A phenylalanine on a loop of the target, a gamma-butyrobetaine hydroxylase-like N-terminal domain-containing protein from Pseudomonadota, is the landmark of the site studied here. The binder is a nanobody of 112 residues. All structures and binding outcomes below are computed, not measured.

Target sequence: MSEAPERIAVTNDRSDLRLTFAQGEPLTLSAHRLRAACKCAHCTRARIDNTFPATFEFLSITDVVPQGHFGINIAFSDGHARGIYPWSYLRAIAAA

Starting nanobody: EVQLVESGGGLVQAGGSLRLSCVASGITIEHDLMAWYRQPPGNERDWVATIFLEFPEYADSVKGRFTVSRDNAKNTLYLQMNSLEPEDTATYYCWDYEEDIWGQGTLVTVSS

The predicted pose of the binder on its target:
């Protein structure tokens, strides 16, 4: 189900996003996994050009902003703030 | 120039179906987050559905009745609307997140 989480939290060290749902297991996604999965236009271009980083060092989540009713925007400590994550995409990232 | 053009609206009786189209030009929508919004008469614009890659999201009020989809070859976003209710009466707009552009809208009227 692509249902919105009941609660969205970032851990105290800002290394993980935690999603709590009314039903089912909570999800925990590291900043690293979220950043590596970013599909914004800039990251899409970087993948096409073979310039997307293979690894990310010591990322943290610097901001999480609701995006309408369908997802969140996430900003990272590397300065990347274009990340858009609909609820069903967050679940897909977690299941990978 | 980037443009979104909605079509497929019309008058339909409650319980009926319509399929809306949004044809994009000047951009390729395959990797964009795209959404449908609607504005009921005299009300604010409300979110209806979003599609990102193969992952749709729906407002609770339309879940199970509406389906958003995309045909990348035609550069077209669709909204299949089934089991229509009078409360679905609105002007329907498509929206592209990356460009922050809207279409001009297509009117859907559902009579009881």
């Amino acid at each position: 189900m692509s249902e919105a989480p009941e609660r969205i939290a970032v851990t105290n060290d800002r290394s993980d996003l935690r999603l709590t749902f009314a039903q089912g297991e909570p999800l925990t996604l590291s900043a690293h996994r979220l950043r590596a999965a970013c599909k914004c236009a800039h990251c899409t271009r970087a993948r096409i050009d073979n310039t997307f980083p293979a690894t990310f060092e010591f990322l943290s989540i610097t901001d999480v902003v609701p995006q309408g009713h369908f997802g969140i925007n996430i900003a990272f400590s590397d300065g990347h703030a274009r990340g858009i994550y609909p609820w069903s995409y967050l679940r897909a990232i977690a299941a990978a | 120039e980037v443009q979104l053009v909605e079509s497929g609206g019309g008058l339909v009786q409650a319980g009926g179906s319509l399929r809306l189209s949004c044809v994009a030009s000047g951009i390729t929508i395959e990797h964009d987050l795209m959404a449908w919004y609607r504005q009921p008469p005299g009300n604010e614009r409300d979110w209806v559905a979003t599609i990102f890659l193969e992952f749709p999201e729906y407002a609770d009020s339309v879940k199970g009745r509406f389906t958003v989809s995309r045909d990348n070859a035609k550069n077209t976003l669709y909204l299949q609307m089934n089991s229509l209710e009078p409360e679905d009466t609105a002007t329907y707009y498509c929206w592209d997140y990356e460009e922050d552009i809207w279409g001009q809208g297509t009117l859907v009227t559902v009579s009881s």

Numbering runs sequentially along each chain, without an antibody scheme. In the starting model that phenylalanine, target F70, meets binder L33, W47, T50, E57 and W95. Target I84 and P86 extend the nonpolar surface, while K39, R82 and S88 offer charged or polar groups. Each mutant is made from, and compared with, the best design so far, called the current lead.

## L53W

Binder L53, in CDR2, rests against target K39. Is the L53W mutant's predicted binding stronger or weaker?

Stronger, and it becomes the current lead. W53 keeps the K39 contact, hydrogen bonds to that residue's backbone and reaches target T44. Nearby, binder E57 gains a hydrogen bond to target S2, though some contacts elsewhere are lost. Tryptophan probably helps by offering both a broad ring and an NH donor, which the leucine side chain lacks.

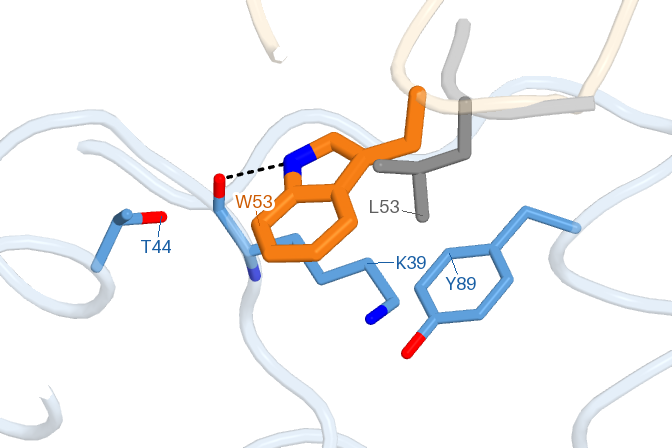
L53W beside target K39, T44 and Y89, with the old side chain gray, the new one orange and target residues blue. The close-ups each come from a single predicted structure, whose polar contacts are dashed; a bond that most other predictions lack is treated as absent in the text.

## H31S and T50F

Binder H31, in CDR1, grazes target T44, and T50, in CDR2, lies against target F70. Would you expect H31S with T50F to loosen the binder's hold?

Yes, the predicted hold is far looser, and no reliable pose emerges. Phenylalanine may be too bulky for the space beside F70, but the two replacements cannot be judged separately.

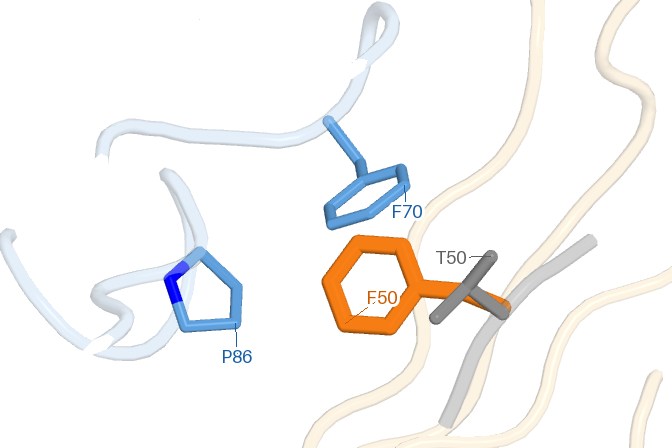
T50F with target F70 and P86.

## Y58M

Binder Y58, in CDR2, makes no lasting contact with the target. What's the verdict on Y58M?

Neutral: predicted binding is about unchanged, and the current lead stays. Methionine makes no lasting contact either, which probably explains the indifference.

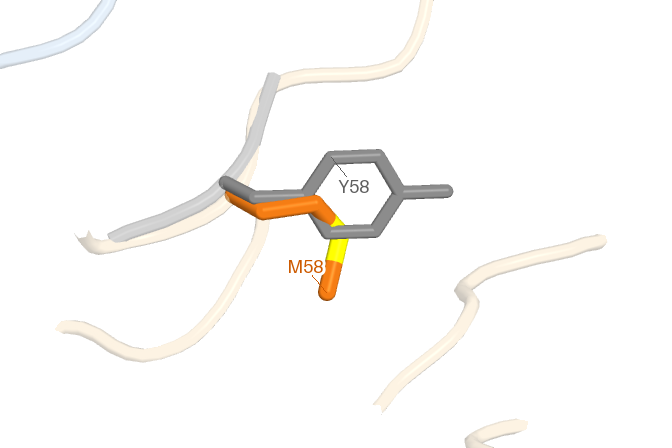
Y58M, with no target residue near enough to draw.

## F52L and Y97E

Binder F52, in CDR2, spans target K39, I84 and P86, while Y97, in CDR3, touches I84. Which word fits predicted binding with F52L and Y97E, stronger or weaker?

Weaker, so neither is kept. E97 still touches I84, but L52 no longer does, and binder W53 loses its hydrogen bond to K39. Less coverage of the nonpolar patch, a new charge beside it, or both could be responsible.

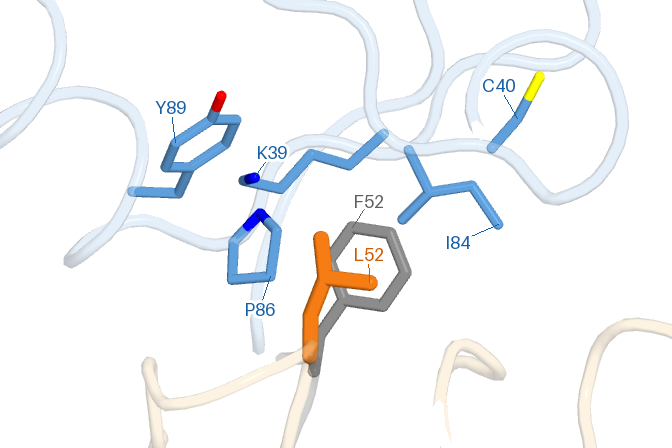
F52L among target K39, C40, I84, P86 and Y89.

## L33E

Binder L33, in CDR1, sits against target F70 and I84. Should L33E be expected to loosen the hold?

Yes, predicted binding falls sharply, and the binder cannot be placed with confidence. A likely reason is that glutamate would have to shed its water between two hydrophobic side chains that offer its charge nothing in return.

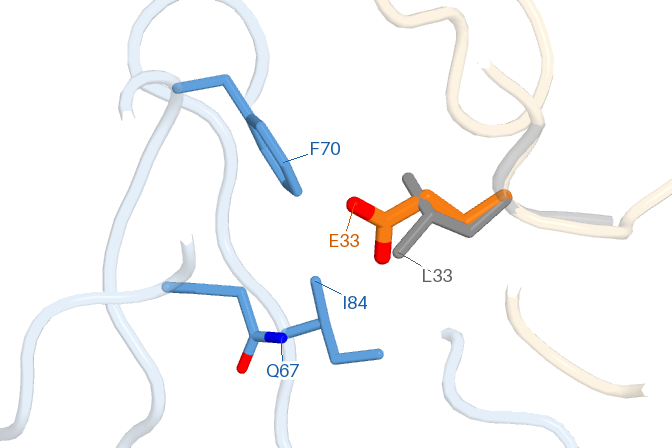
L33E laid onto the earlier design's pose, with target Q67, F70 and I84.

## E57W

Binder E57, in CDR2, hydrogen bonds to target S2 and S88 and to the backbone of W87 and S88. It also lies against F70, P86 and W87. What's the verdict on E57W?

Very unfavourable, with far weaker predicted binding and no dependable pose. Tryptophan cannot accept hydrogen bonds as a carboxylate does, so it probably dismantles this network.

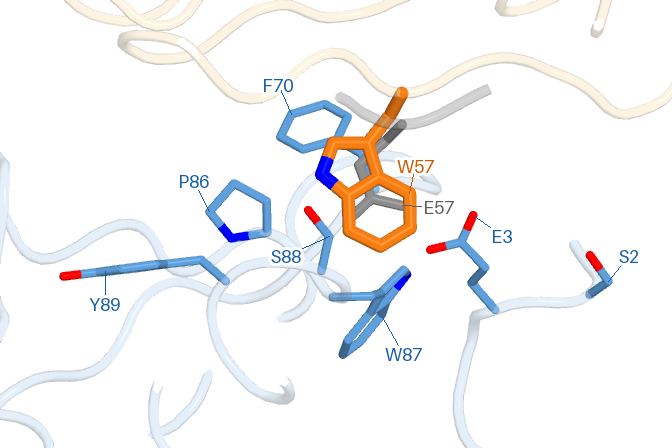
E57W with target S2, F70, P86, W87 and S88 among its neighbours.

## F55R and Y97F

Binder F55, in CDR2, contacts target K39, Y89 and A92, and binder Y97 contacts I84. With F55R and Y97F together, is predicted binding stronger or weaker?

Much weaker, and the model finds no convincing pose. Trading a nonpolar ring for a positive charge near K39 seems more disruptive than removing a hydroxyl, but neither replacement is tested alone.

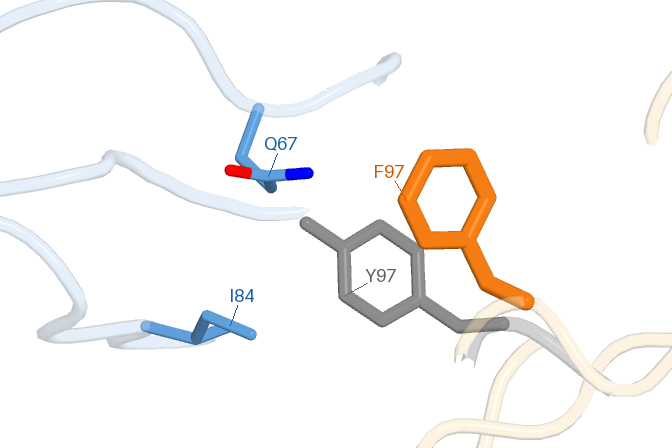
Y97F laid onto the earlier design's pose, with target Q67 and I84.

## Y97Q

Now binder Y97 changes alone, giving up the ring that leans on target I84. Would you expect Y97Q to loosen the hold?

No, the predicted hold is about the same, and the current lead keeps its tyrosine. Q97 only brushes I84, and a few neighbouring contacts shift. In this design, the ring's contact with I84 appears to contribute little.

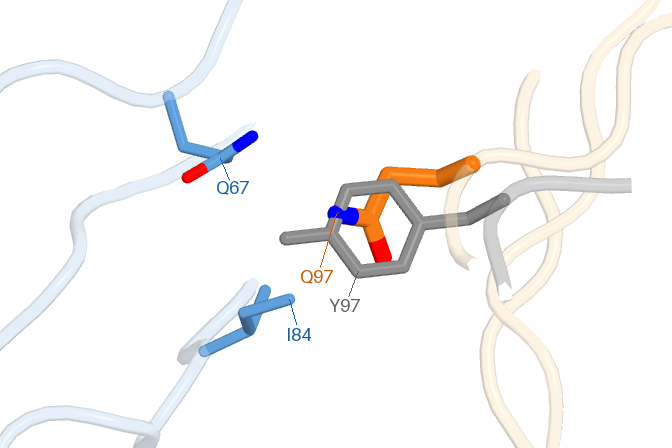
Y97Q beside target Q67 and I84.

## L33M

L33M keeps a nonpolar side chain where the binder's leucine meets target F70 and I84. What's the verdict?

Unfavourable: predicted binding weakens, so leucine stays. M33 touches both residues and adds target P86, while binder F52 loses contact with I84. The longer, more flexible methionine may fit less snugly or disturb its neighbour. Reaching more of the target need not mean fitting it better.

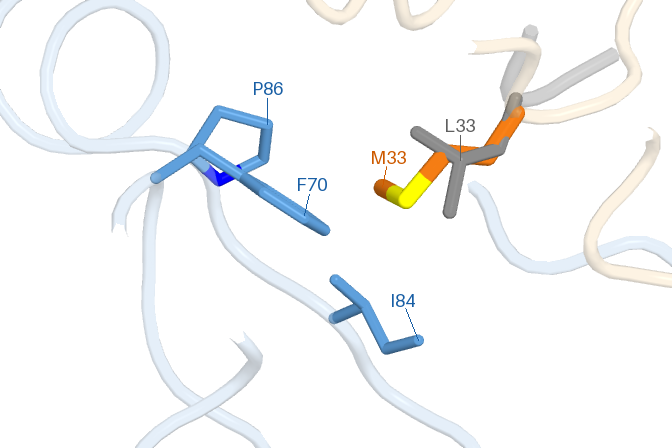
L33M with target F70, I84 and P86.

## L33D

L33D replaces the same binder leucine, against target F70 and I84, with an acid of similar shape. Is predicted binding stronger or weaker?

Far weaker, with no trustworthy pose. Both acids fare much worse than methionine, which suggests that this position needs nonpolar character first and a suitable shape second.

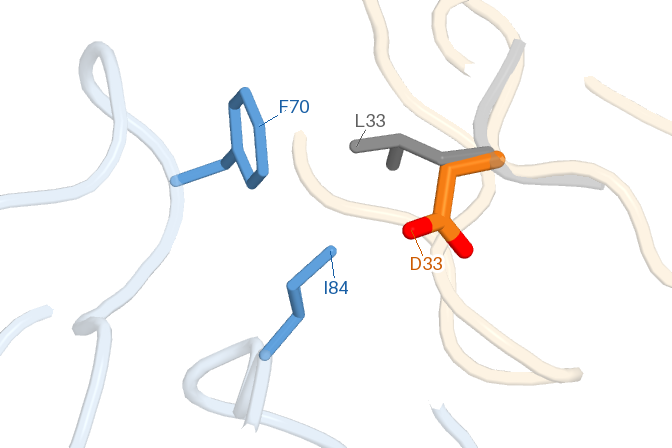
L33D laid onto the earlier design's pose, with target F70 and I84.

## E57R

E57R reverses the charge of the binder glutamate that hydrogen bonds to target S2, W87 and S88. Would you expect a looser hold?

Yes, far looser in the prediction, which settles on no clear pose. Backbone NH groups need acceptors, and arginine's side chain is a donor. As with tryptophan, loss of the carboxylate is the likely problem.

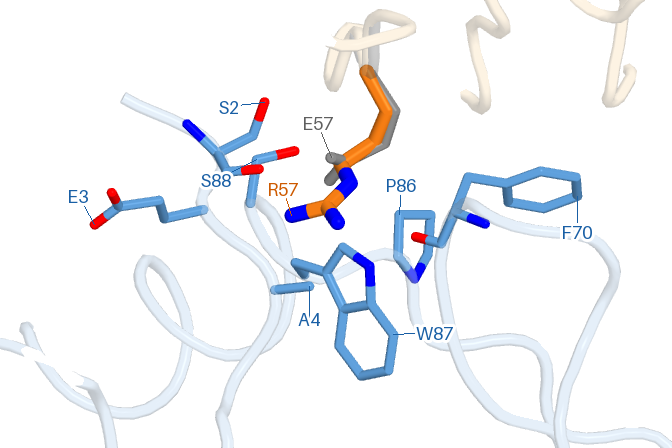
E57R laid onto the earlier design's pose, near target S2, E3, F70, W87 and S88.

## T50P and Y97L

Binder T50 touches target F70, and binder Y97 touches I84. What's the verdict on T50P with Y97L?

Strongly unfavourable: predicted binding is far weaker. P50 still meets F70, and L97 skims target Q67 and I84, so the contacts hardly explain so large a drop. Proline might strain the backbone at the start of CDR2, though its effect is not isolated.

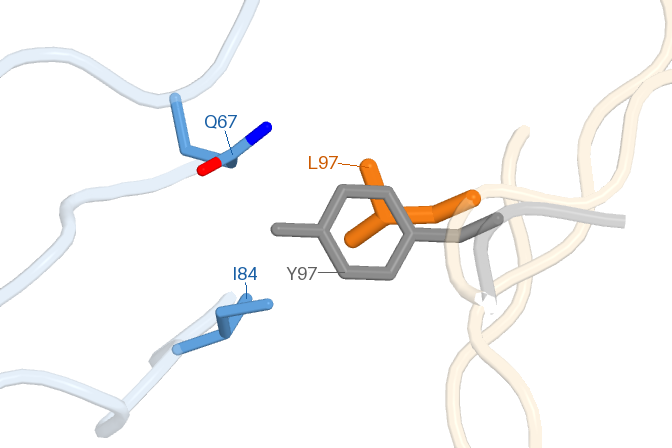
Y97L beside target Q67 and I84.

## H31V and M34I

The current lead still carries only L53W. In its CDR1, H31 grazes target T44 and M34 has no regular target contact. With H31V and M34I, is predicted binding stronger or weaker?

Stronger, and both replacements join the current lead. V31 settles against T44, while I34 stays out of steady contact. Binder L33, F52 and W95 pick up target P86, Y89 and F70 respectively, although F55 leaves K39 and P56 loses a backbone hydrogen bond to S88. Valine may suit the threonine's methyl group, or isoleucine may support the loop from within; the credit cannot be divided.

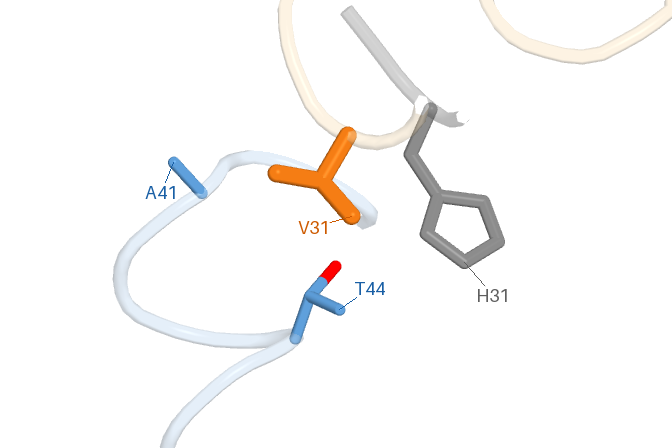
H31V with target A41 and T44.

## P56T

Binder P56, in CDR2, now makes only glancing contact with target S88. Would you expect P56T to loosen the hold?

No, the predicted hold tightens, and this mutant becomes the current lead. T56 touches S88 just as lightly, and binder F52 loses target Y89, so the contacts do not explain the gain. Perhaps removing proline lets the backbone between F55 and E57 relax.

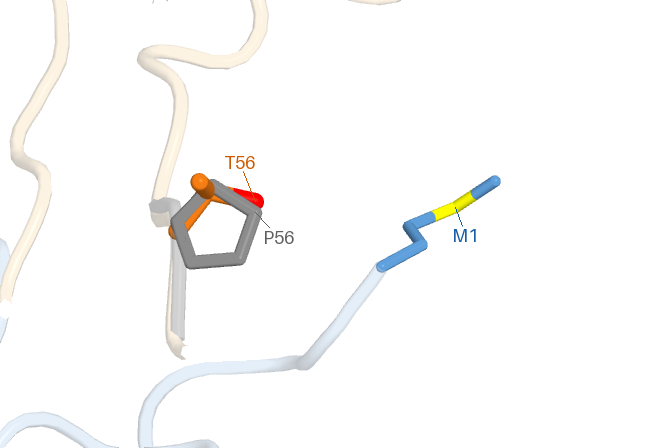
P56T with target M1.

## E57V and W95Q

Binder E57 retains its hydrogen bonds to target S2, W87 and S88, and W95, in CDR3, rests on target F70. What's the verdict on E57V with W95Q?

Very unfavourable, with far weaker predicted binding. V57 touches target E3 and F70 but makes none of those hydrogen bonds, and Q95 has no steady hold on the target. Either loss could matter, although the result agrees with the earlier signs that position 57 needs its carboxylate.

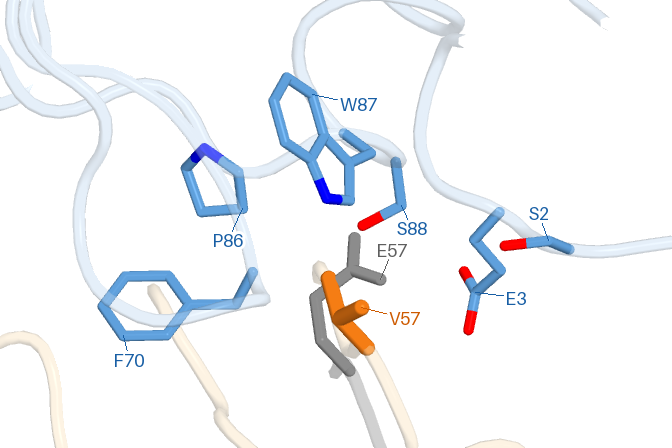
E57V among target S2, E3, F70, P86, W87 and S88.

## F55L

In the current lead, binder F55 lies along a target helix at S88, Y89 and A92. Is the F55L mutant's predicted binding stronger or weaker?

Weaker, so phenylalanine stays. L55 keeps S88 and Y89 but misses A92, and binder E57 no longer nestles against target W87. Leucine is probably too small to cover this face of the helix.

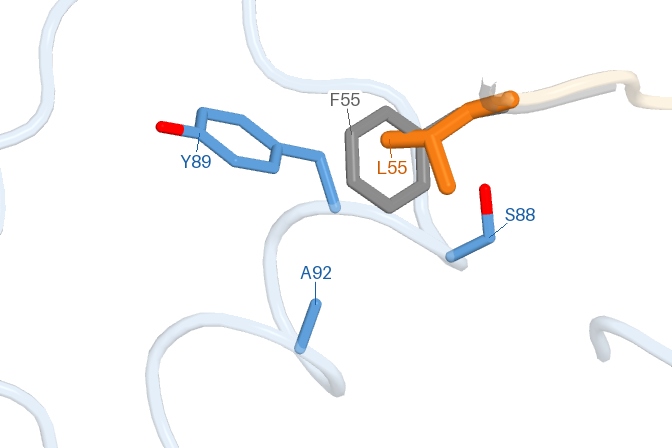
F55L with target S88, Y89 and A92.

## Y97H

By now binder Y97 touches target Q67 and I84, and hydrogen bonds to N73 and the backbone of R82. Would you expect Y97H to loosen the hold?

Yes, the predicted hold loosens greatly. H97 keeps only I84, and neighbouring binder E98 loses backbone-mediated hydrogen bonds with target A41 and R82. Histidine is probably too short to reach the partners of tyrosine's hydroxyl. Y97Q was neutral in an earlier lead where Y97 lacked those bonds, so the cost of a replacement seems to depend on the design around it.

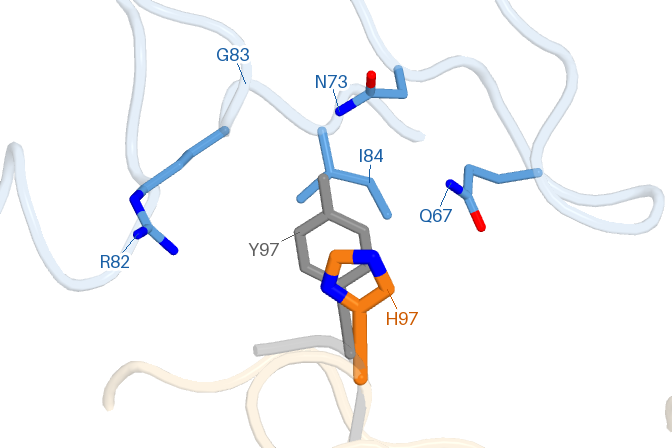
Y97H among target Q67, N73, R82, G83 and I84.

## What this target wants

The best design overall carries H31V, M34I, L53W and P56T. Its predicted binding is far better than that of the starting nanobody, and its interface is modelled with confidence.

Final sequence: EVQLVESGGGLVQAGGSLRLSCVASGITIEVDLIAWYRQPPGNERDWVATIFWEFTEYADSVKGRFTVSRDNAKNTLYLQMNSLEPEDTATYYCWDYEEDIWGQGTLVTVSS

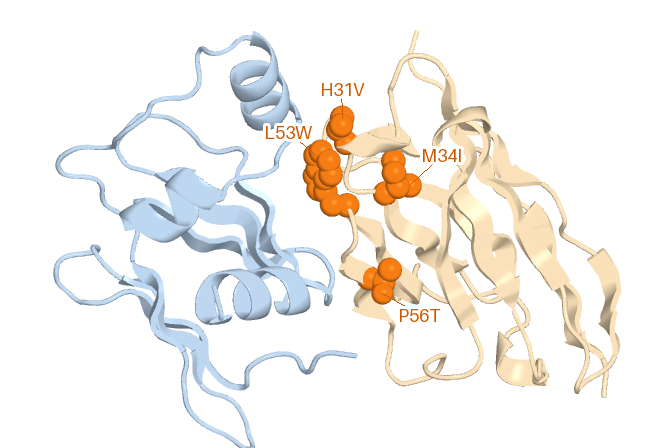
The whole final complex, with the target pale blue, the binder pale orange and side chains that differ from the start as orange spheres.

The predictions favour a largely nonpolar cover over target F70, I84 and P86, supplied by binder L33, W47, T50, F52 and W95. Leucine is the best residue tried at 33. Beside this patch they favour glutamate at 57, whose carboxylate can accept hydrogen bonds from target serines and the backbone of W87 and S88.

Around the edge, they favour large aromatic side chains: binder W53 at target K39 and T44, F55 along the helix to A92, and, in the final setting, Y97 reaching N73 and R82. Binder E98 adds a salt bridge to R82, though it is never varied. V31 with I34, and T56, are also preferred, for less certain reasons.

The predictions argue against acids at binder position 33, giving up the glutamate at 57, shrinking F55, and shortening Y97 once it has hydrogen-bond partners. Phenylalanine or proline at 50, leucine at 52, arginine at 55 and glutamine at 95 also deserve caution, though each appears only alongside another replacement.